Mutating a nanobody against Enterococcus faecalis hemolysin

The starting design was a 116-residue nanobody modelled against hemolysin from Enterococcus faecalis. All structures and binding outcomes here were computed rather than measured. Residues are numbered sequentially along each chain, not by an antibody scheme.

Target sequence: SNADEVENLYTQVADNEYLVQGRMLIDEFNEVFETDLHMSDVDTMAGYLITALGTIPDEGEKPSFEVGNIKLTAEEMEGTRLLVLRVHFYDEE

Starting design: QVQLVESGGGLVQPGGRLRLSCAASGFKGRPFSAQWYRQSPGTERELVAAIRFQIGRTDYGDSVKGRFTISRDNAKTTVYLEMNSLKPEDTATYYCSARQFGVSYWGRGTQVTVSS

Backbone model:
Amino acid sequence: SNADEVENLYTQVADNEYLVQGRMLIDEFNEVFETDLHMSDVDTMAGYLITALGTIPDEGEKPSFEVGNIKLTAEEMEGTRLLVLRVHFYDEE
Amino acid sequence: QVQLVESGGGLVQPGGRLRLSCAASGFKGRPFSAQWYRQSPGTERELVAAIRFQIGRTDYGDSVKGRFTISRDNAKTTVYLEMNSLKPEDTATYYCSARQFGVSYWGRGTQVTVSS
């Protein structure tokens, strides 16, 4: 419903760390976090991470994928659906 | 409260150099990008340089490519604009901006005057 769309697509949990809804579009993620992730035929952050991992994680498994200075973790699954990603931005040295 | 404070402007001869600084404070977490803009009287504000911290990318306006460099200090609290081979047409008020979550914050500007 429209009431469920009041939730933020992301929540900051530390200075360089966020929880991101799997349904967040890659384009929205790039706009908000000023990144340039891209992947052919994939629209959502959940799709991005699942495709990058190459498998669908079991609940509780929490595998990670790193791209550039960004670490994406499958934080919360519901069945085969990735609901929440953990996102960490590393500083370059 | 987010604050951006520019410094380093001044009067310089053609061919000279200046380094502008932009000190940032009050952000919750780090800003995602920073920019330098400039504006001369009677003109629109022009993007000079940008840095996107999350991916380490810099971009420059065509008129300053090869002459200006945007960078950030190790503490990630100050953004710089190194200005080399300065020309009279670079005369302008230079403004620092920084963005986080789609919101832009602006400094008050610092004057750069390139004149004999």
């Amino acid at each position: 419903s429209n009431a469920d769309e009041v939730e933020n697509l992301y929540t900051q949990v530390a200075d360089n760390e966020y929880l991101v809804q799997g349904r967040m579009l890659i384009d929205e993620f790039n706009e908000v976090f000023e990144t340039d992730l891209h992947m052919s035929d994939v629209d959502t952050m959940a799709g991005y991470l699942i495709t990058a991992l190459g498998t669908i994680p079991d609940e509780g498994e929490k595998p990670s994928f790193e791209v550039g200075n960004i670490k994406l973790t499958a934080e919360e699954m519901e069945g085969t659906r990735l609901l929440v990603l953990r996102v960490h931005f590393y500083d370059e040295e | 409260q987010v604050q951006l404070v520019e410094s380093g402007g001044g009067l310089v001869q053609p061919g000279g150099r200046l380094r502008l600084s932009c000190a940032a404070s009050g952000f919750k977490g780090r800003p995602f990008s920073a920019q330098w803009y400039r504006q001369s009287p009677g003109t629109e504000r022009e993007l000079v340089a940008a840095i996107r911290f999350q991916i380490g990318r810099t971009d420059y306006g065509d008129s300053v490519k090869g002459r200006f460099t945007i960078s950030r200090d190790n503490a990630k609290t100050t953004v710089y604009l190194e200005m080399n081979s300065l020309k009279p047409e670079d005369t302008a008020t230079y403004y620092c901006s920084a963005r986080q979550f789609g919101v832009s914050y602006w400094g008050r500007g610092t004057q750069v005057t390139v004149s004999s």

The nanobody sat on an acidic surface with several exposed aromatic side chains. From CDR1, F32 lay against the target's Y18, V32, F33 and E34, while S33 hydrogen-bonded to target E34 and R30 formed a salt bridge with target D91. From CDR2, Q54 rested on target F89 and I55 on target T35 and D36. CDR3 supplied R99, salt-bridged to target E34, and F101, against target Y10, Y18 and V32. Framework K76 also reached target D91. This design served as the first parent sequence, and a variant took over only if it was predicted to bind better.

The first mutation, R52I, replaced a CDR2 arginine that only grazed target E34 and T35. Grafting it onto the parent sequence loosened the predicted grip, and the variant could not be placed with confidence. Even with little direct contact, a positive charge may have been useful beside this acidic loop.

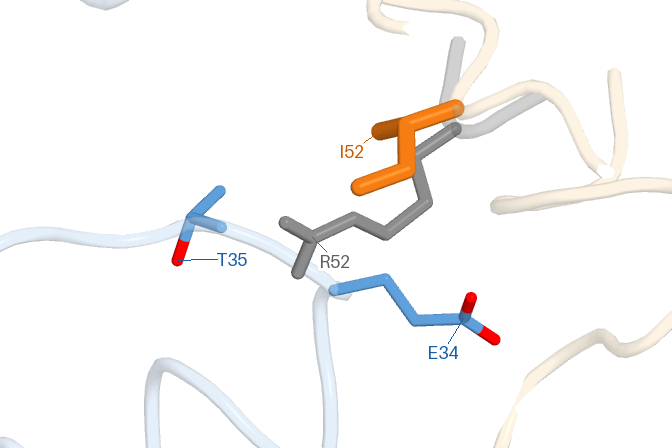
R52I laid onto the parent's pose near target E34 and T35, with the old side chain gray, the new one orange and target residues blue. Dashes in these pictures mark polar contacts in a single prediction; the discussion ignores those that don't recur across predictions.

F32Y added a hydroxyl to the CDR1 ring lying against target Y18, V32, F33 and E34. The prediction was reduced binding, with no reliable pose. The site may have had neither room nor a hydrogen-bonding partner for the hydroxyl.

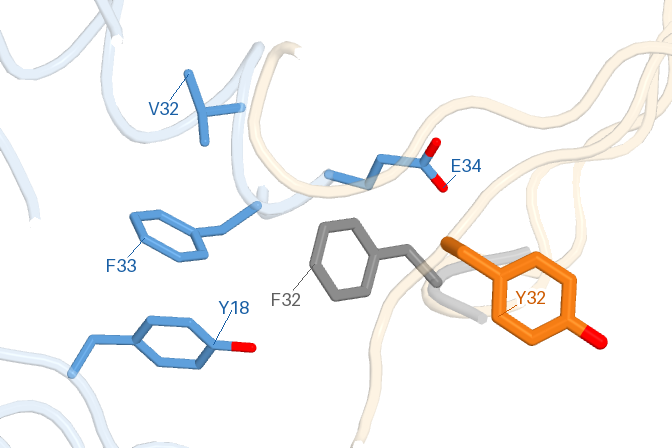
F32Y beside target Y18, V32, F33 and E34.

R30Y and Q54N came together, changing the arginine paired with target D91 and the glutamine on target F89. The modelled association was far stronger, and this variant became the parent sequence. Y30 lay against target N16, while N54 kept F89 and added a hydrogen bond to the backbone of target F33. The salt bridge and binder K76's contact with D91 were both lost. The shorter amide may have been better placed to reach the backbone, but neither mutation was tested alone, so the credit belongs to the pair.

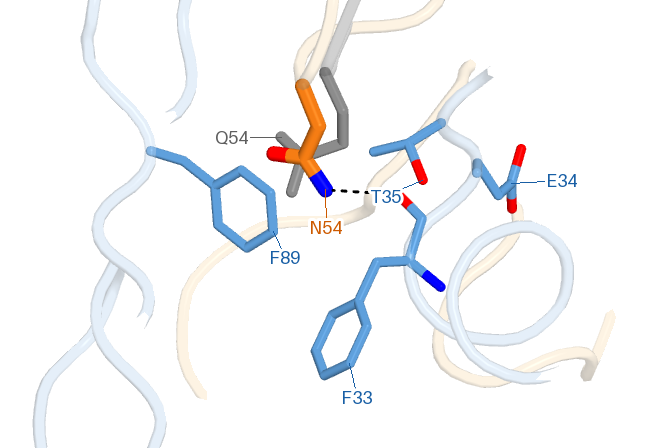
Q54N with target F33, E34, T35 and F89.

On this new parent, F32Y changed a phenylalanine that now touched target V32, F33 and E34. The variant was predicted to be far looser and had no dependable pose. The changes at binder positions 30 and 54 had apparently made the hydroxyl no easier to accommodate.

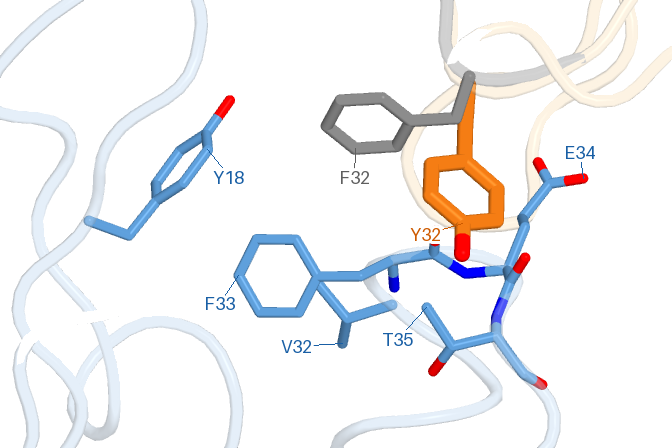
F32Y laid onto the parent's pose, among target Y18, V32, F33, E34 and T35.

F101W enlarged the CDR3 ring resting on target Y10, Y18 and V32. Judged against the parent sequence, the computed hold was much weaker, and no convincing complex emerged. Tryptophan is hydrophobic enough for such a patch, so the bulk of its double ring was the likelier problem.

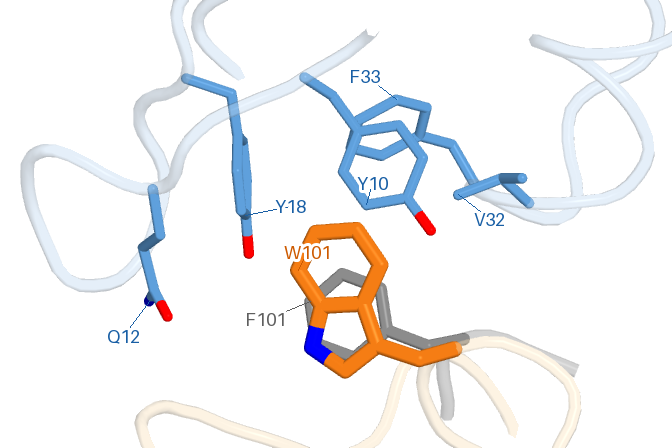
F101W with target Y10, Q12, Y18, V32 and F33.

R52K put lysine in place of the arginine at the fringe of target E34 and T35. It came out as affinity-neutral in the prediction, and the parent sequence stayed. K52 just brushed E34. Set beside the isoleucine result, this suggested that a long, positively charged side chain mattered more than arginine's particular head group.

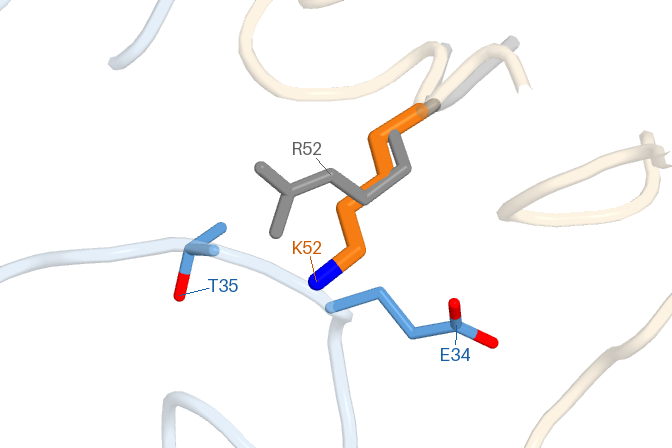
R52K beside target E34 and T35.

I55H put an imidazole where the CDR2 isoleucine lay across target T35 and D36. The substitution greatly loosened the predicted grip and left the pose uncertain. A flat, polar ring was probably a poor stand-in for a compact, branched hydrocarbon.

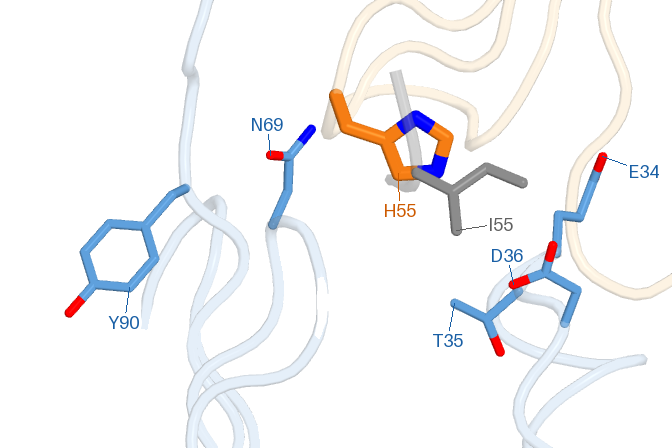
I55H laid onto the parent's pose, near target E34, T35, D36, N69 and Y90.

G29L and N54V were made together. The CDR1 glycine had lightly touched target Q12 and D15, and the asparagine had bonded to the backbone of target F33 while resting on F89. The predicted call was sharply reduced binding, without a trustworthy pose. Valine cannot make that side-chain hydrogen bond, and leucine may have crowded CDR1, but this variant could not separate the two effects.

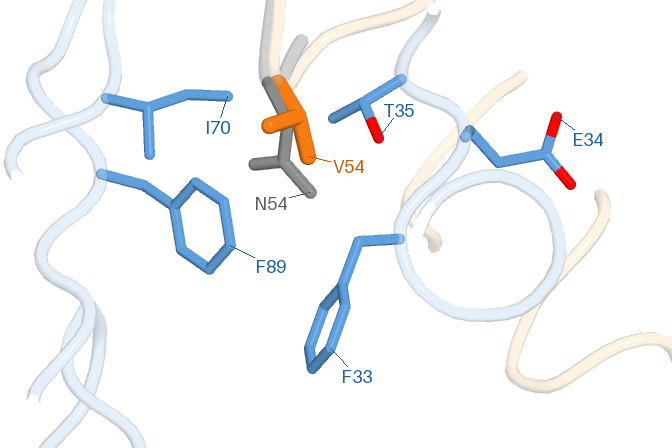
N54V with target F33, E34, T35, I70 and F89.

I55L moved the branch point of the side chain covering target T35 and D36. The modelled interaction was weaker than in the parent sequence, although L55 touched the same two residues. The contacts did not explain the loss. With histidine also disfavored, isoleucine's exact shape may have mattered.

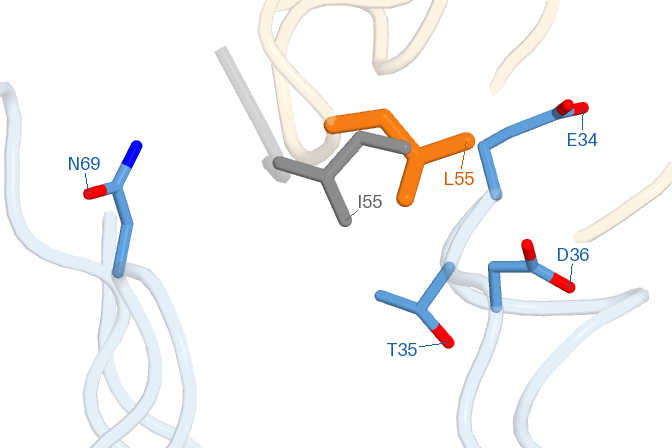
I55L with target E34, T35, D36 and N69.

F101L exchanged the ring on target Y10, Y18 and V32 for a smaller aliphatic side chain. This variant was predicted to bind more tightly and became the parent sequence. L101 kept Y10 and Y18 and reached target F33 instead of V32. Elsewhere, binder K28 met target Q12, Y30 gained a hydrogen bond to target N69 and a contact with F89, and binder F32 lost touch with target V32. Given the tryptophan result, less bulk here probably let the neighboring loops settle more closely.

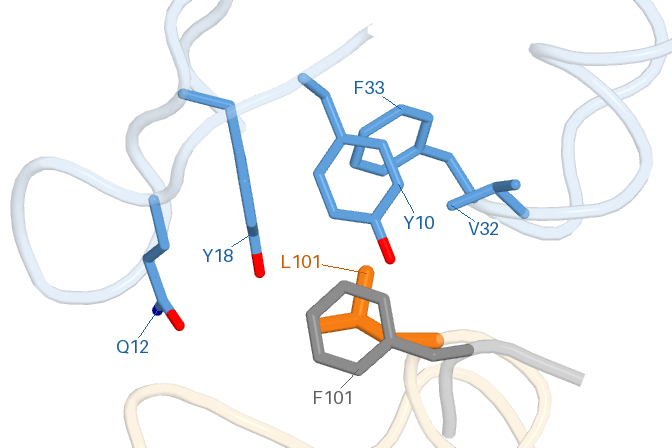
F101L with target Y10, Q12, Y18, V32 and F33.

F32V shortened the side chain that now lay on target Y18, F33 and E34. Against the parent sequence, the predicted hold was far looser, and the binder found no well-defined position. Valine was probably too short to span the surface the ring had covered.

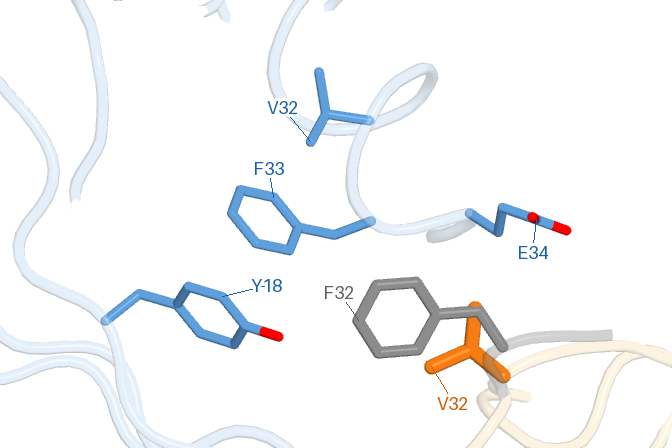
F32V laid onto the parent's pose, beside target Y18, V32, F33 and E34.

F32Y was then tried with L101 in place, again changing the ring against target Y18, F33 and E34. It was computed to be strongly affinity-reducing, with no reliable pose. Tyrosine had now been disfavored in three backgrounds, which pointed to a constraint of the site itself.

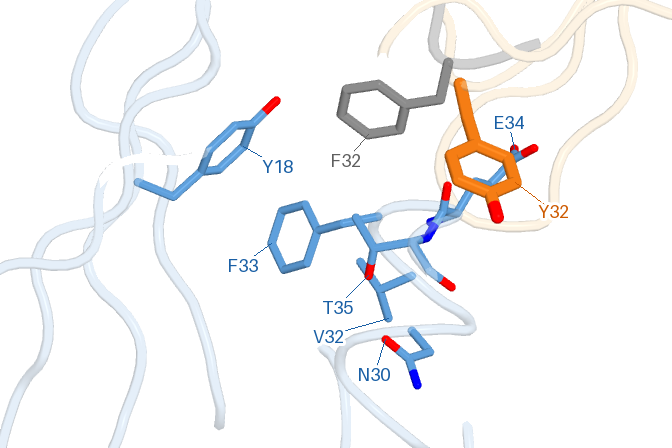
F32Y laid onto the parent's pose, with target Y18, N30, V32, F33, E34 and T35.

N54L replaced an asparagine that by now hydrogen-bonded to both target N69 and the F33 backbone, and touched T35 and F89. The mutation greatly weakened the modelled grip. L54 still lay against T35 and F89 but made neither hydrogen bond. Binder Y30 also lost its bond to N69, though binder F32 regained target V32. Since leucine is close to asparagine in size, the amide's polar contacts were probably what counted.

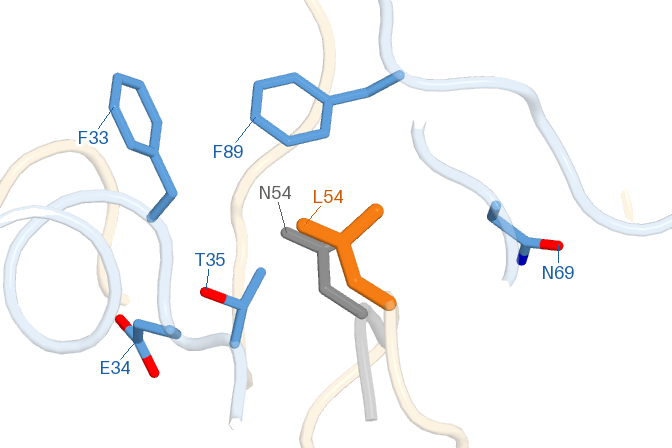
N54L with target F33, E34, T35, N69 and F89.

F32L and R99K together changed the ring on target Y18, F33 and E34 and a CDR3 arginine that by this stage only skimmed E34. Predicted binding fell steeply, and the complex could not be modelled with confidence. Losing the ring would fit the other results at binder position 32, but a contribution from the lysine could not be excluded.

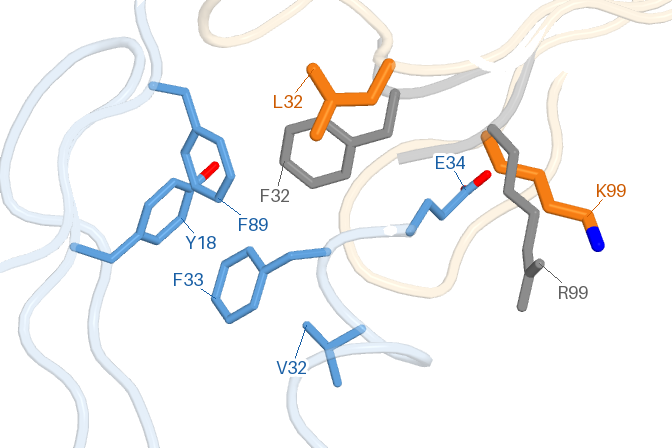
F32L and R99K laid onto the parent's pose, near target Y18, V32, F33, E34 and F89.

G102L gave a side chain to a CDR3 glycine that had hardly reached target V32. The computed association was stronger, and the variant became the parent sequence. L102 lay against E31 and V32 in a target helix. It probably covered nonpolar surface that glycine had left exposed, extending the patch begun by L101.

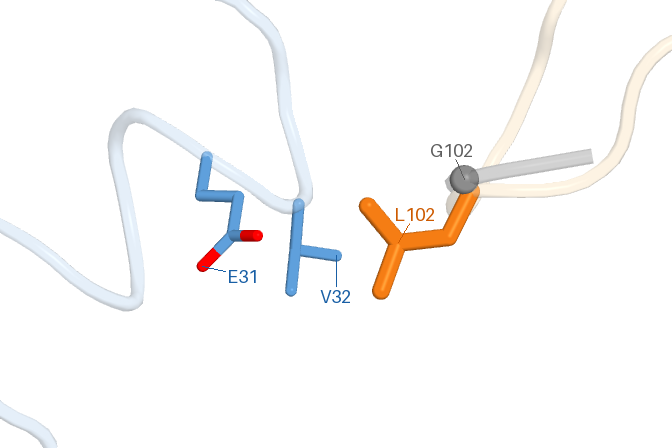
G102L beside target E31 and V32.

N54R put a long, charged side chain in place of the amide that bonded to target N69 and the F33 backbone and touched T35 and F89. It was predicted to bind more loosely than the parent sequence. R54 kept the backbone bond and both packing contacts but not the bond to N69, and binder Y30 lost target N16, N69 and F89. Arginine could still donate a hydrogen bond, which may explain a milder penalty than leucine's, but its length probably disturbed Y30.

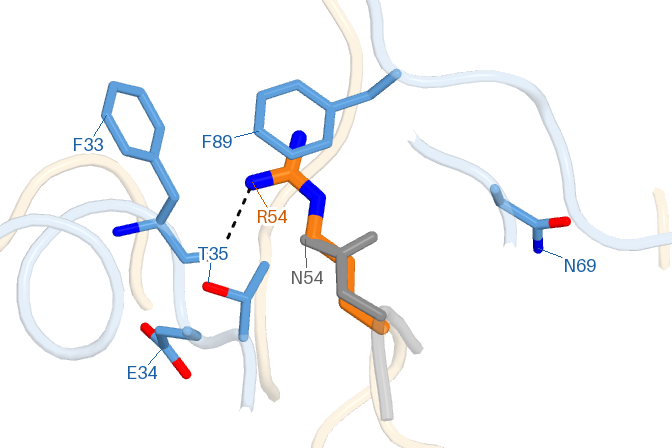
N54R with target F33, E34, T35, N69 and F89.

G29V and S33T added branching at two CDR1 positions, the glycine just touching target D15 and N16 and the serine hydrogen-bonded to target E34. The modelled hold was far looser than the parent's, with no dependable pose. Threonine retains a hydroxyl, so crowding or a change in loop shape seemed plausible, though either mutation could have been responsible.

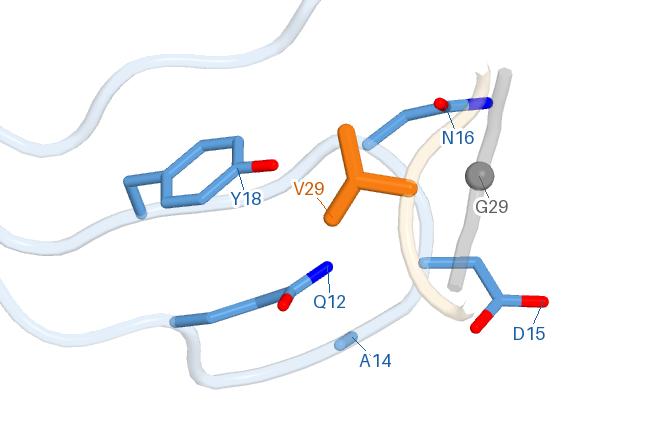
G29V laid onto the parent's pose, near target Q12, A14, D15, N16 and Y18.

G29D placed a carboxylate at that same glycine, next to target D15 and N16. The predicted affinity was greatly reduced. D29 did form hydrogen bonds to target Q12, Y18 and the N16 backbone, but it sat close to the like charge of D15. Binder K28 lost its backbone bond to Q12, and Y30 lost target N69 and F89. Repulsion may have contributed, although the leucine and valine variants, each with a second mutation, were also consistent with a loop that needed glycine's small size or flexibility.

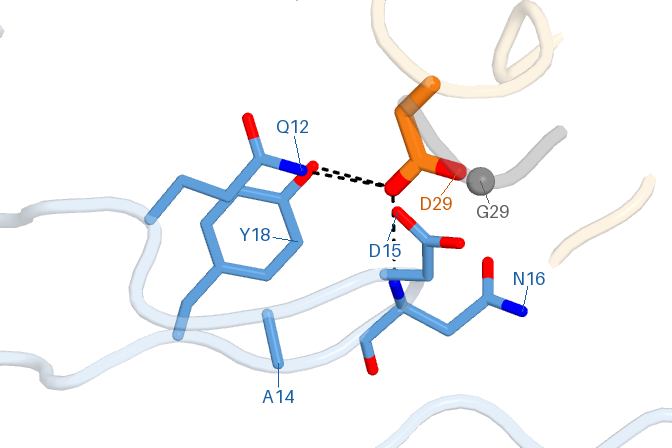
G29D with target Q12, A14, D15, N16 and Y18.

The best design overall carried R30Y, Q54N, F101L and G102L. It had a confidently modelled interface and was predicted to bind far better than the starting design.

Final design: QVQLVESGGGLVQPGGRLRLSCAASGFKGYPFSAQWYRQSPGTERELVAAIRFNIGRTDYGDSVKGRFTISRDNAKTTVYLEMNSLKPEDTATYYCSARQLLVSYWGRGTQVTVSS

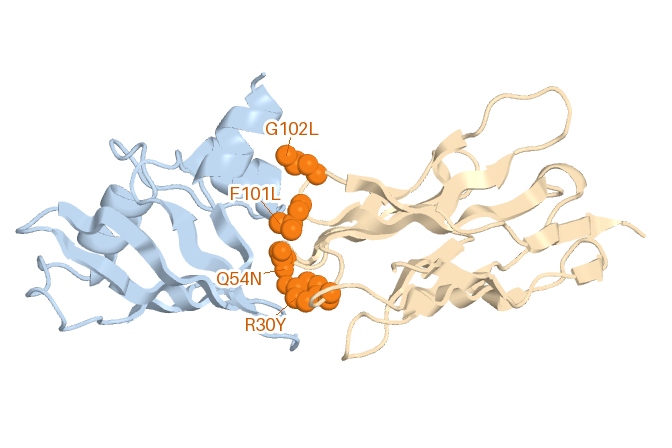
The final complex, with the target pale blue, the binder pale orange and the side chains that differ from the start shown as orange spheres.

For this target, the predictions favored well-fitted nonpolar side chains supported by a few hydrogen bonds. The nonpolar contacts came from binder F32 on target Y18, F33 and E34, L101 on Y10, Y18 and F33, L102 on E31 and V32, and I55 on E34, T35 and D36. Binder position 54 was best served by asparagine, bonding to target N69 and the F33 backbone. Y30, which arrived with it, also bonded to N69 and lay against N16, F89 and D91. Binder S33 and R99 remained on target E34, while the K28 backbone bonded to target Q12 and K76 to the backbone of target Y90, though none of these four was tested alone.

The predictions also favored keeping glycine at binder position 29 and a positive charge at 52. They argued against tyrosine or a smaller side chain at 32, tryptophan at 101, histidine or leucine at 55, a purely nonpolar or long side chain at 54, and an acidic residue next to target D15.